Nanobody variants against a DUF302 domain-containing protein from Actinomycetes

Target sequence: MNLRTRHLQVFGVIDHAAAARTAGLTMLFETVIVFGNPAVGTALMLADPRIGYDLPMRMLVRALPTGGSEIVYRDPMTLASEYDLADVVPVLEKLSSLLLDIADGIR

Starting nanobody (numbered sequentially, not by an antibody scheme): QVQLVESGGGLVQAGGSLRLSCAASGIISNFLYMAWYRQDPGKQRALVARIYSTGRTYYDDSVKGRFTISRDNAKNTVHLQMNSLKPEDTAVYYCNAFSDEDLEQYWGQGTQVTVSS

The predicted pose of the binder on its target:
């Protein structure tokens, strides 16, 4: 997993299929990985404290009915339209590149 | 591979001035922002001032109008001009820098500022 080699910390894992089983229900594998780097999160929140609502970053990994899996995540660059991040746009660009690399590494 | 070295601290009488300087060395060519923090005994470091590579600045309310942060992007240096110093400004001051190149925070070892009444 590329997260540790990029100084990214896993804060949590949400296993939706396991949660469904505790409710007596069945669904395909679907898991959210919650991760980030406090140094980066702080830099973003110093620019606009409200962004803490959308941090840390998340990735969804889910099984496809046809076999295989897909990875879904929000492009960090979209946050620039929601928050005052002009001074930290280079951070969002770096994060977008990192998320793409991580997603490619999973495949 | 990044080292921040502060200088310019010392003892000064109330009402006096000091200029803190911090030079960054190493492989990082530019820092997105550089900052000064202060630390009182037994407390967490508190932001005093921050300056982005664009020149935009932010100050803690307690130092506005008295302190001025500036930087030289080509030399990777940051300065804190501290005027009208008060005994309450006595603390260890730390240089801080954040790089979007490696997404890391860096810290100096600190310099003592002591303001006598």
């Amino acid at each position: 997993m590329n997260l540790r080699t990029r100084h990214l910390q896993v804060f949590g894992v949400i296993d939706h299929a396991a949660a469904a089983r505790t409710a007596g229900l069945t669904m395909l594998f679907e898991t959210v990985i919650v991760f980030g780097n406090p140094a980066v999160g702080t830099a973003l929140m110093l620019a606009d404290p409200r962004i803490g609502y959308d941090l840390p970053m998340r990735m969804l990994v889910r099984a496809l009915p046809t076999g295989g899996s897909e990875i879904v995540y929000r492009d960090p660059m979209t946050l620039a339209s929601e928050y005052d991040l002009a001074d930290v746009v280079p951070v969002l660009e770096k994060l977008s590149s990192l998320l793409l690399d991580i997603a490619d590494g999973i495949r | 591979q990044v080292q921040l070295v502060e200088s310019g601290g010392g003892l000064v009488q109330a009402g006096g001035s000091l200029r803190l300087s911090c030079a960054a060395s190493g492989i990082i060519s530019n820092f997105l922002y550089m900052a000064w923090y202060r630390q009182d005994p037994g407390k967490q470091r508190a932001l005093v001032a921050r300056i982005y590579s664009t020149g935009r600045t932010y100050y803690d309310d307690s130092v506005k109008g008295r302190f001025t942060i500036s930087r030289d992007n080509a030399k990777n240096t940051v300065h804190l001009q501290m005027n009208s110093l008060k005994p309450e400004d006595t603390a260890v001051y730390y240089c801080n820098a954040f790089s979007d190149e490696d997404l890391e925070q860096y810290w100096g070892q600190g310099t003592q500022v002591t303001v006598s009444s």

All structures and binding outcomes reported here were computed rather than measured.

1. By the model's reckoning, the variant carrying R56->K and D100->G was a weaker binder than the incumbent, the starting design. In CDR2, R56 had formed a salt bridge with target D87; lysine kept it and added one to target D84. In CDR3, D100 had rested against target P90, whereas glycine only grazed target K94. Binder L32 also left target V88, while binder L103 gained target V91. Removing a side chain and loosening CDR3 may have been the cost, although this pair alone could not establish that.

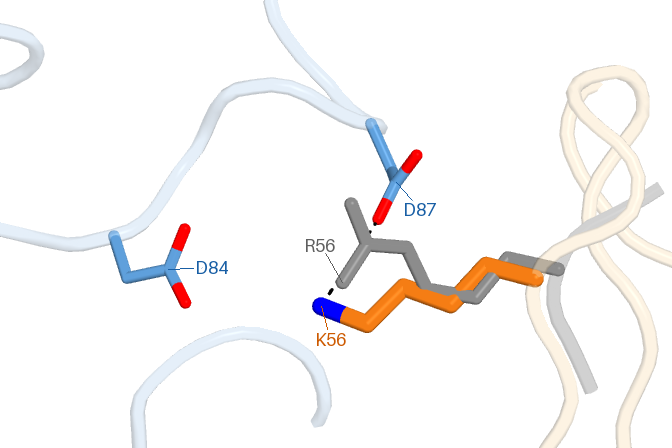
Binder edit R56->K near target D84 and D87, with the old side chain in gray, the new one in orange and target residues in blue. Throughout, dashed lines are the polar contacts of just the one model drawn; the text goes by what most predictions agree on, which may be fewer bonds.

2. With Y52->F and D100->T, the predicted affinity for the target stayed about where it was. In CDR2, phenylalanine lay against target D87 as tyrosine had, suggesting that the hydroxyl mattered little. T100 kept the contact with target P90 and added V91. Binder L32, Y33 and T54 gained packing on target V91, L46 and D87, respectively, but binder F98 lost V91 and binder Q105 lost its packing on A39. These shifts may have cancelled out, and neither edit was retained.

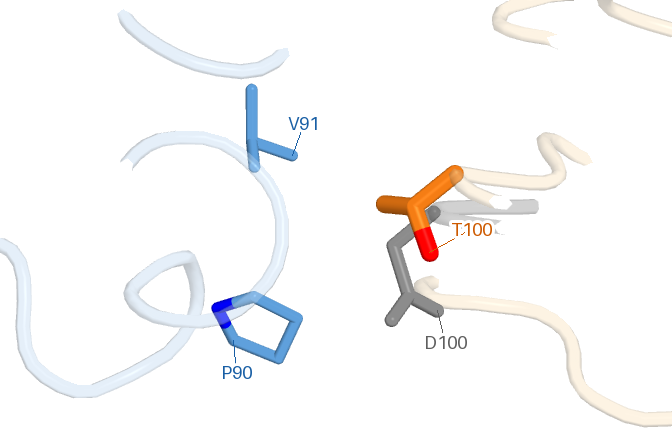
Binder edit D100->T beside target P90 and V91.

3. The predicted affinity conferred by Y52->G and F98->V trailed that of the incumbent. Y52 had leaned on target D87, and F98 in CDR3 had covered the nonpolar target residues V40, A43 and V91. The variant could not be placed reliably on the target, so its contacts were unknown. Removing an aromatic ring from each loop plausibly left too little surface for packing, but the effects of the two edits could not be separated.

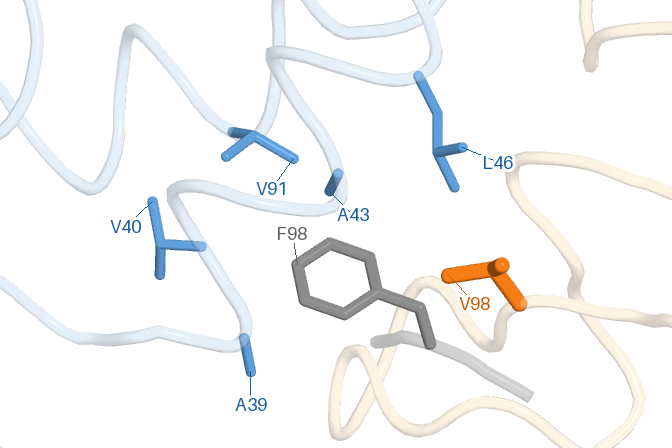
Binder edit F98->V with target A39, V40, A43, L46 and V91.

4. When R56->K alone was compared with the incumbent, the computed outcome was essentially flat for binding. Lysine reproduced both the packing and the salt bridge that arginine made with target D87, although binder T54 lost its hydrogen bond to that residue. Either positive side chain apparently suited this acidic loop. The result pointed to D100->G, alone or in combination, as the liability in variant 1. R56 was kept.

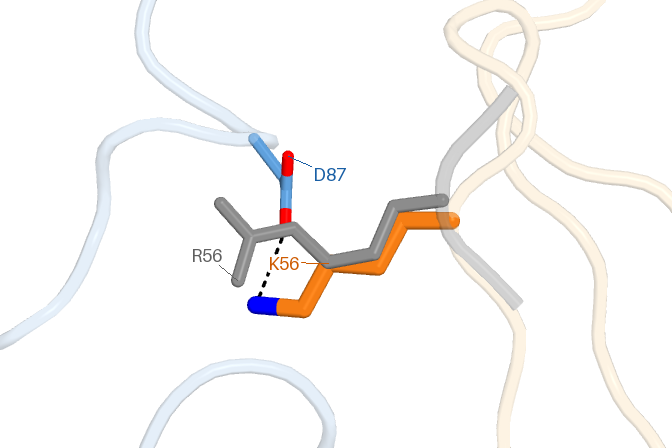
Binder edit R56->K next to target D87.

5. When L103->E and Q105->F were introduced in CDR3, the predicted verdict for binding was improvement. L103 had touched target V40 and K94; glutamate stayed on V40 and formed a hydrogen bond with target N37. Q105 had contacted target A39 and hydrogen-bonded to its backbone. Phenylalanine gave up that bond but spread across A39, T42, A43 and L46, a largely nonpolar helix face well suited to a flat ring. Nearby, binder Y33 moved from target A43 to L46, T54 gained packing on target D87, and F98 lost target V91. Binder D100 exchanged its contact with target P90 for a backbone hydrogen bond to K94. Broader coverage of the helix and the new polar contacts could both have contributed, as neither edit was tested alone. This variant became the incumbent.

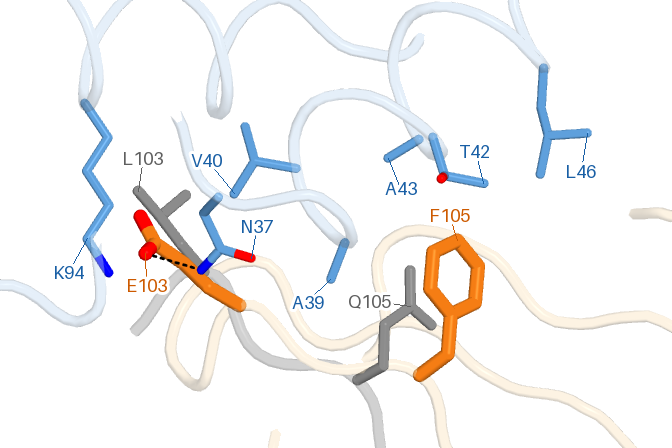
Binder edits L103->E and Q105->F among target N37, A39, V40, T42, A43, L46 and K94.

6. For Y52->W, the prediction in short was likely better binding. Tyrosine had reached only target D87. Tryptophan kept that contact and extended to target L46, A47 and V88, spanning the helix and the neighboring loop. Binder E103 also gained a salt bridge with target K94. The larger ring probably buried nonpolar surface that the smaller rings of tyrosine and phenylalanine had not reached. The edit was carried forward into the new incumbent.

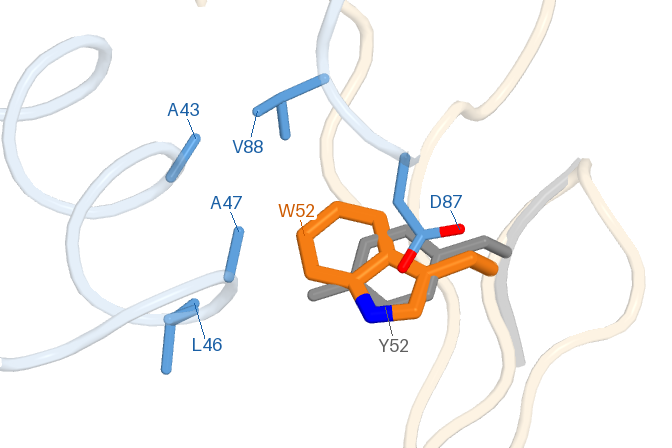
Binder edit Y52->W with target A43, L46, A47, D87 and V88.

7. By the model's reckoning, the E103->R variant was a far weaker binder than the incumbent. E103 had hydrogen-bonded to target N37, packed against V40 and K94, and paired with the charge of K94. With arginine, no dependable binding arrangement emerged. A long, positive side chain beside that lysine would be expected to replace attraction with repulsion and might also crowd the site. E103 was retained.

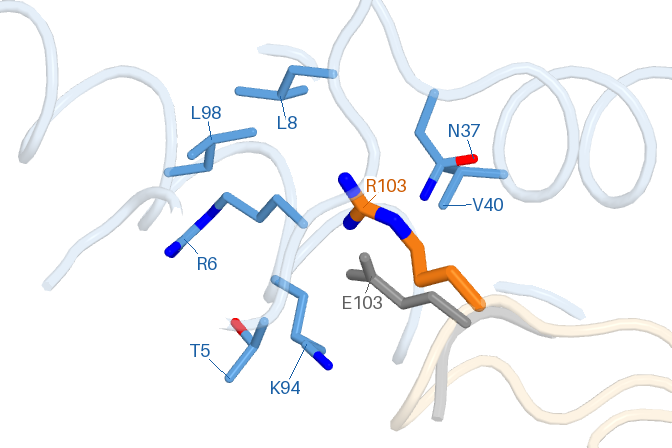
Binder edit E103->R, overlaid on the incumbent's pose, with target residues including N37, V40 and K94.

8. With L32->V in CDR1, the predicted affinity fell. Leucine had touched target V88 and P90, while the shorter valine reached only V88. Hydrogen bonds were also lost between binder R50 and the backbone of target L46, and between binder E103 and target N37. Valine preserved the nonpolar character but branches closer to the backbone, so a poorer fit may have shifted the wider interface. The edit was discarded.

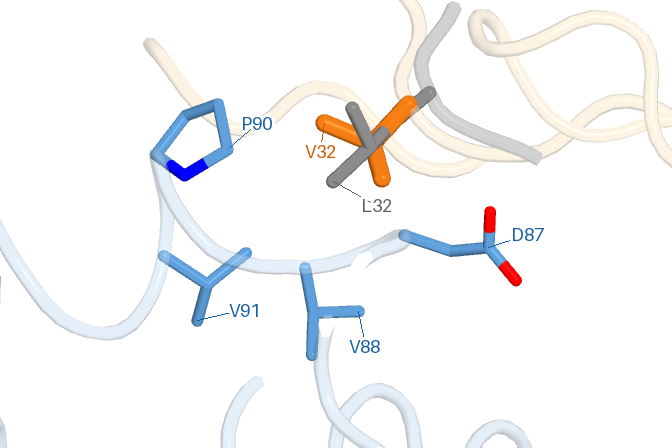
Binder edit L32->V near target D87, V88, P90 and V91.

9. The predicted affinity conferred by L32->Q lagged far behind that of the incumbent. The leucine contacts with target V88 and P90 had been hydrophobic, and the glutamine variant yielded no trustworthy pose for comparison. Glutamine has ample reach, but those side chains offer its amide no hydrogen-bonding partner. Together with the valine result, this suggested that position 32 depended on both shape and nonpolar character. Leucine stayed.

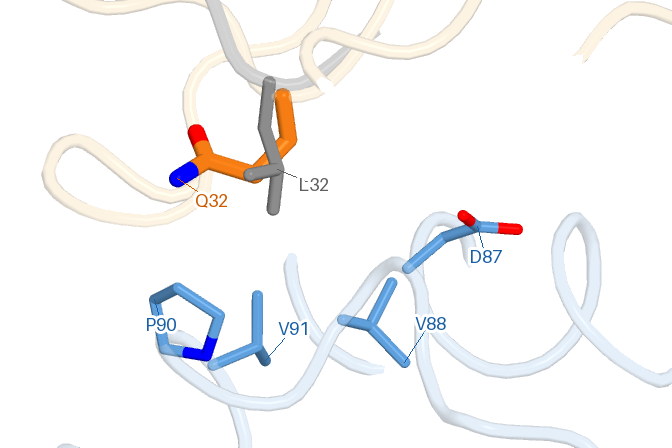
Binder edit L32->Q, overlaid on the incumbent's pose, with target D87, V88, P90 and V91.

10. Against the incumbent, R56->H with D102->N gave a computed outcome that was about neutral for binding. R56 had by then formed salt bridges with target D84 and D87. Histidine gave these up but packed against D87 and hydrogen-bonded to it. In CDR3, D102 had only brushed target H7, and asparagine made no persistent contact. A polar partner for D87 therefore appeared sufficient at position 56, even without a full positive charge. Neither edit was adopted.

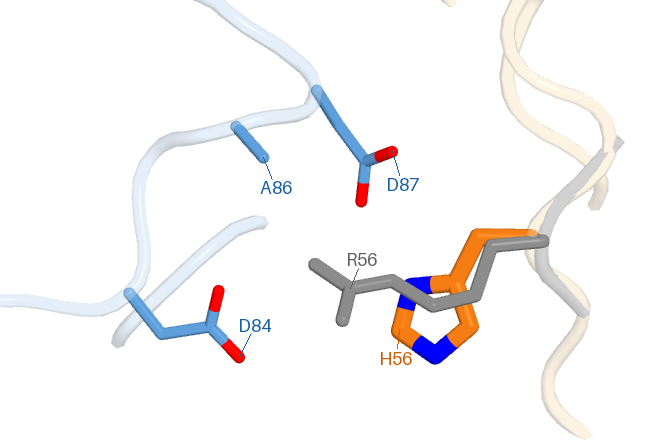
Binder edit R56->H near target D84, A86 and D87.

11. When D102->R was introduced, the predicted verdict was no appreciable change. The marginal contact of aspartate with target H7 disappeared, and arginine found no lasting partner. In contrast to the same charge reversal at adjacent position 103, this one was tolerated, probably because the side chain lay outside the interface. The incumbent was unchanged.

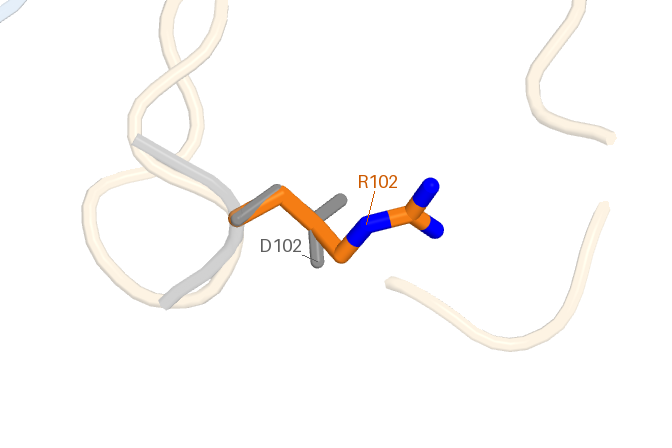
Binder edit D102->R, with no target residue close enough to be drawn.

12. For L32->V together with W52->H, the forecast was likely much worse binding. L32 had contacted target V88 and P90, and W52 had spanned target L46, A47, D87 and V88; the variant had no well-defined placement. Valine alone had already been unfavorable in variant 8. The larger decline here suggested an added cost from the smaller, more polar histidine, perhaps because both residues covering V88 were reduced at once. Both edits were dropped.

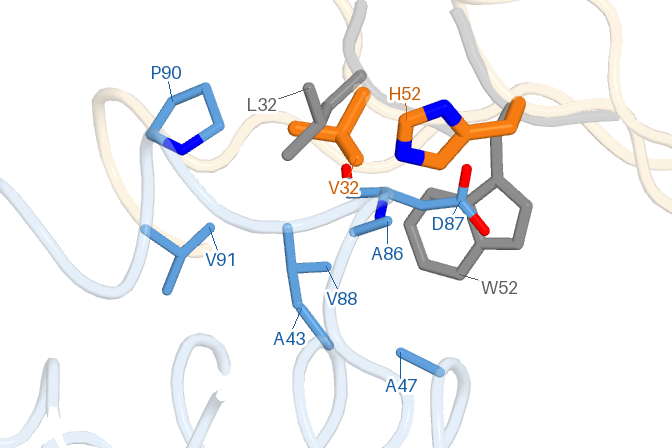
Binder edits W52->H and L32->V, overlaid on the incumbent's pose, with target residues including A47, D87, V88 and P90.

13. By the model's reckoning, the variant with Y33->L and R50->K was a stronger binder than the incumbent. In CDR1, leucine packed against target L46 as tyrosine had. In CDR2, lysine preserved the hydrogen bond from arginine to the L46 backbone. Binder E103 lost its hydrogen bond to target N37. The contacts thus did not explain the gain. The slimmer side chains may have fitted more easily around L46, but neither could be credited individually. Both entered the new incumbent.

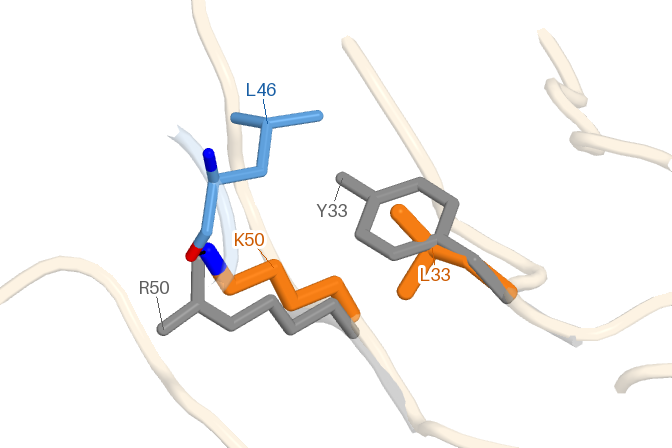
Binder edits Y33->L and R50->K beside target L46.

14. With D100->E, the predicted affinity remained roughly level. The longer glutamate kept the backbone hydrogen bond to target K94, added a salt bridge to it, and packed against target P90 and V91. Binder E103 regained contacts with target N37 and K94, but binder E104 lost both its packing and its hydrogen bond with target H7. That loss may have offset the additions, and exposed salt bridges often contribute little because water competes for the charges. D100 was kept.

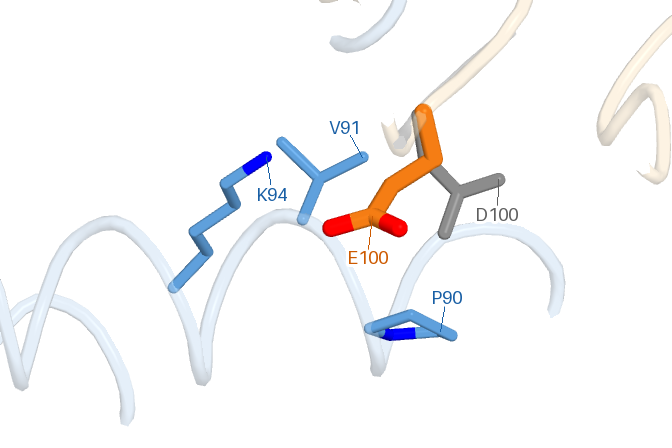
Binder edit D100->E with target P90, V91 and K94.

15. The predicted affinity conferred by L32->Y and E103->L fell well short of that of the incumbent. L32, which by then touched only target V88, gave way to a tyrosine that lay on P90 and V91 instead. L103 kept the contact with target V40 and added packing on K94, but carried no charge to complement the lysine. Binder E101 lost its backbone hydrogen bond to target K94, and binder E104 lost its packing on target H7. A bulky ring at 32, the missing carboxylate at 103, or both could have been responsible. The variant was set aside.

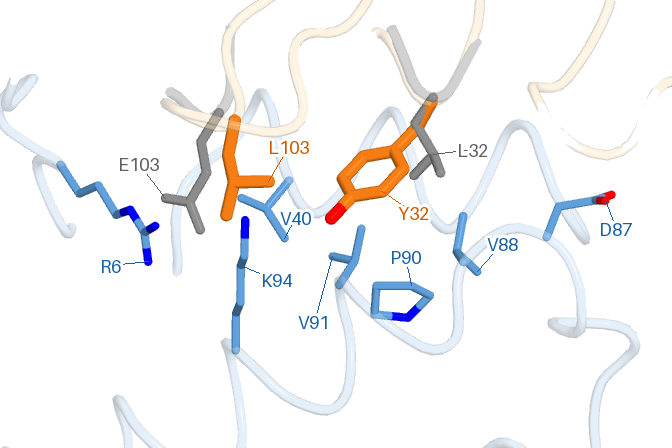
Binder edits E103->L and L32->Y with target residues including V40, V88, P90, V91 and K94.

16. Relative to the incumbent, L32->H with F105->M gave a computed outcome that was strongly negative for binding. L32 had rested on target V88, and F105 had covered target A39, T42, A43 and L46. The variant's position on the target was too uncertain to assign contacts. Histidine brought polarity to a nonpolar site, as glutamine had, and flexible methionine may have covered the helix less well than a rigid ring. Their shares of the loss were unresolved, and neither was kept.

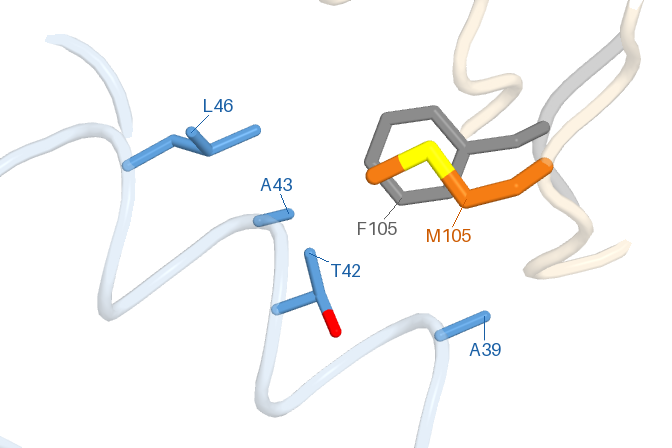
Binder edit F105->M with target A39, T42, A43 and L46.

The best design overall was variant 13, which combined Y33->L, R50->K, Y52->W, L103->E and Q105->F. It was predicted to bind far better than the starting nanobody, and its interface was modelled with confidence.

Final sequence: QVQLVESGGGLVQAGGSLRLSCAASGIISNFLLMAWYRQDPGKQRALVAKIWSTGRTYYDDSVKGRFTISRDNAKNTVHLQMNSLKPEDTAVYYCNAFSDEDEEFYWGQGTQVTVSS

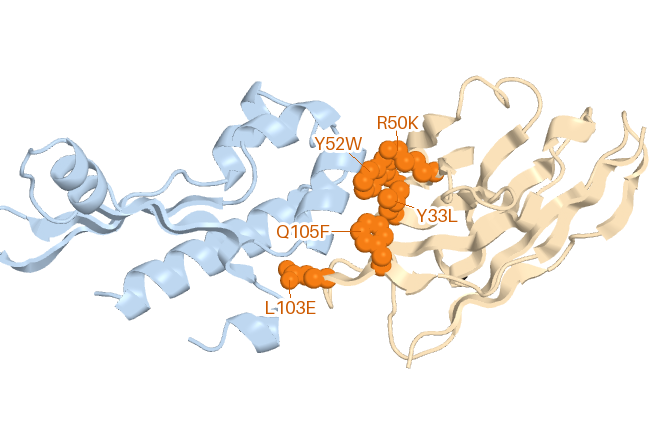
The whole final complex, with the target in pale blue, the binder in pale orange and the side chains that differ from the start as orange spheres.

The predictions favored broad nonpolar coverage of the target helix from A39 to A47 and of nearby V88. Binder F98 and F105 laid aromatic rings on the helix, and W52, the only gain traced to a single edit, linked it to the D87–V88 loop. Leucine was preferred at binder position 32 beside target V88. Binder L33 and K50 were favored as a pair, meeting target L46 through packing and a backbone hydrogen bond.

Around this core, the predictions favored polar partners: binder T54 and R56 at target D87, the backbone of binder residues 100 and 101 at target K94, and binder E104 at target H7. Glutamate was favored at binder position 103, near target V40 and K94, although its polar contacts varied between models. Position 56 tolerated lysine or histidine, position 100 threonine or glutamate, and position 102 even a charge reversal. The predictions argued against arginine at 103 and shorter or polar residues at 32. On the evidence of paired edits only, they also disfavored glycine at 100, tyrosine at 32 with leucine at 103, and smaller replacements for the rings at 52, 98 and 105.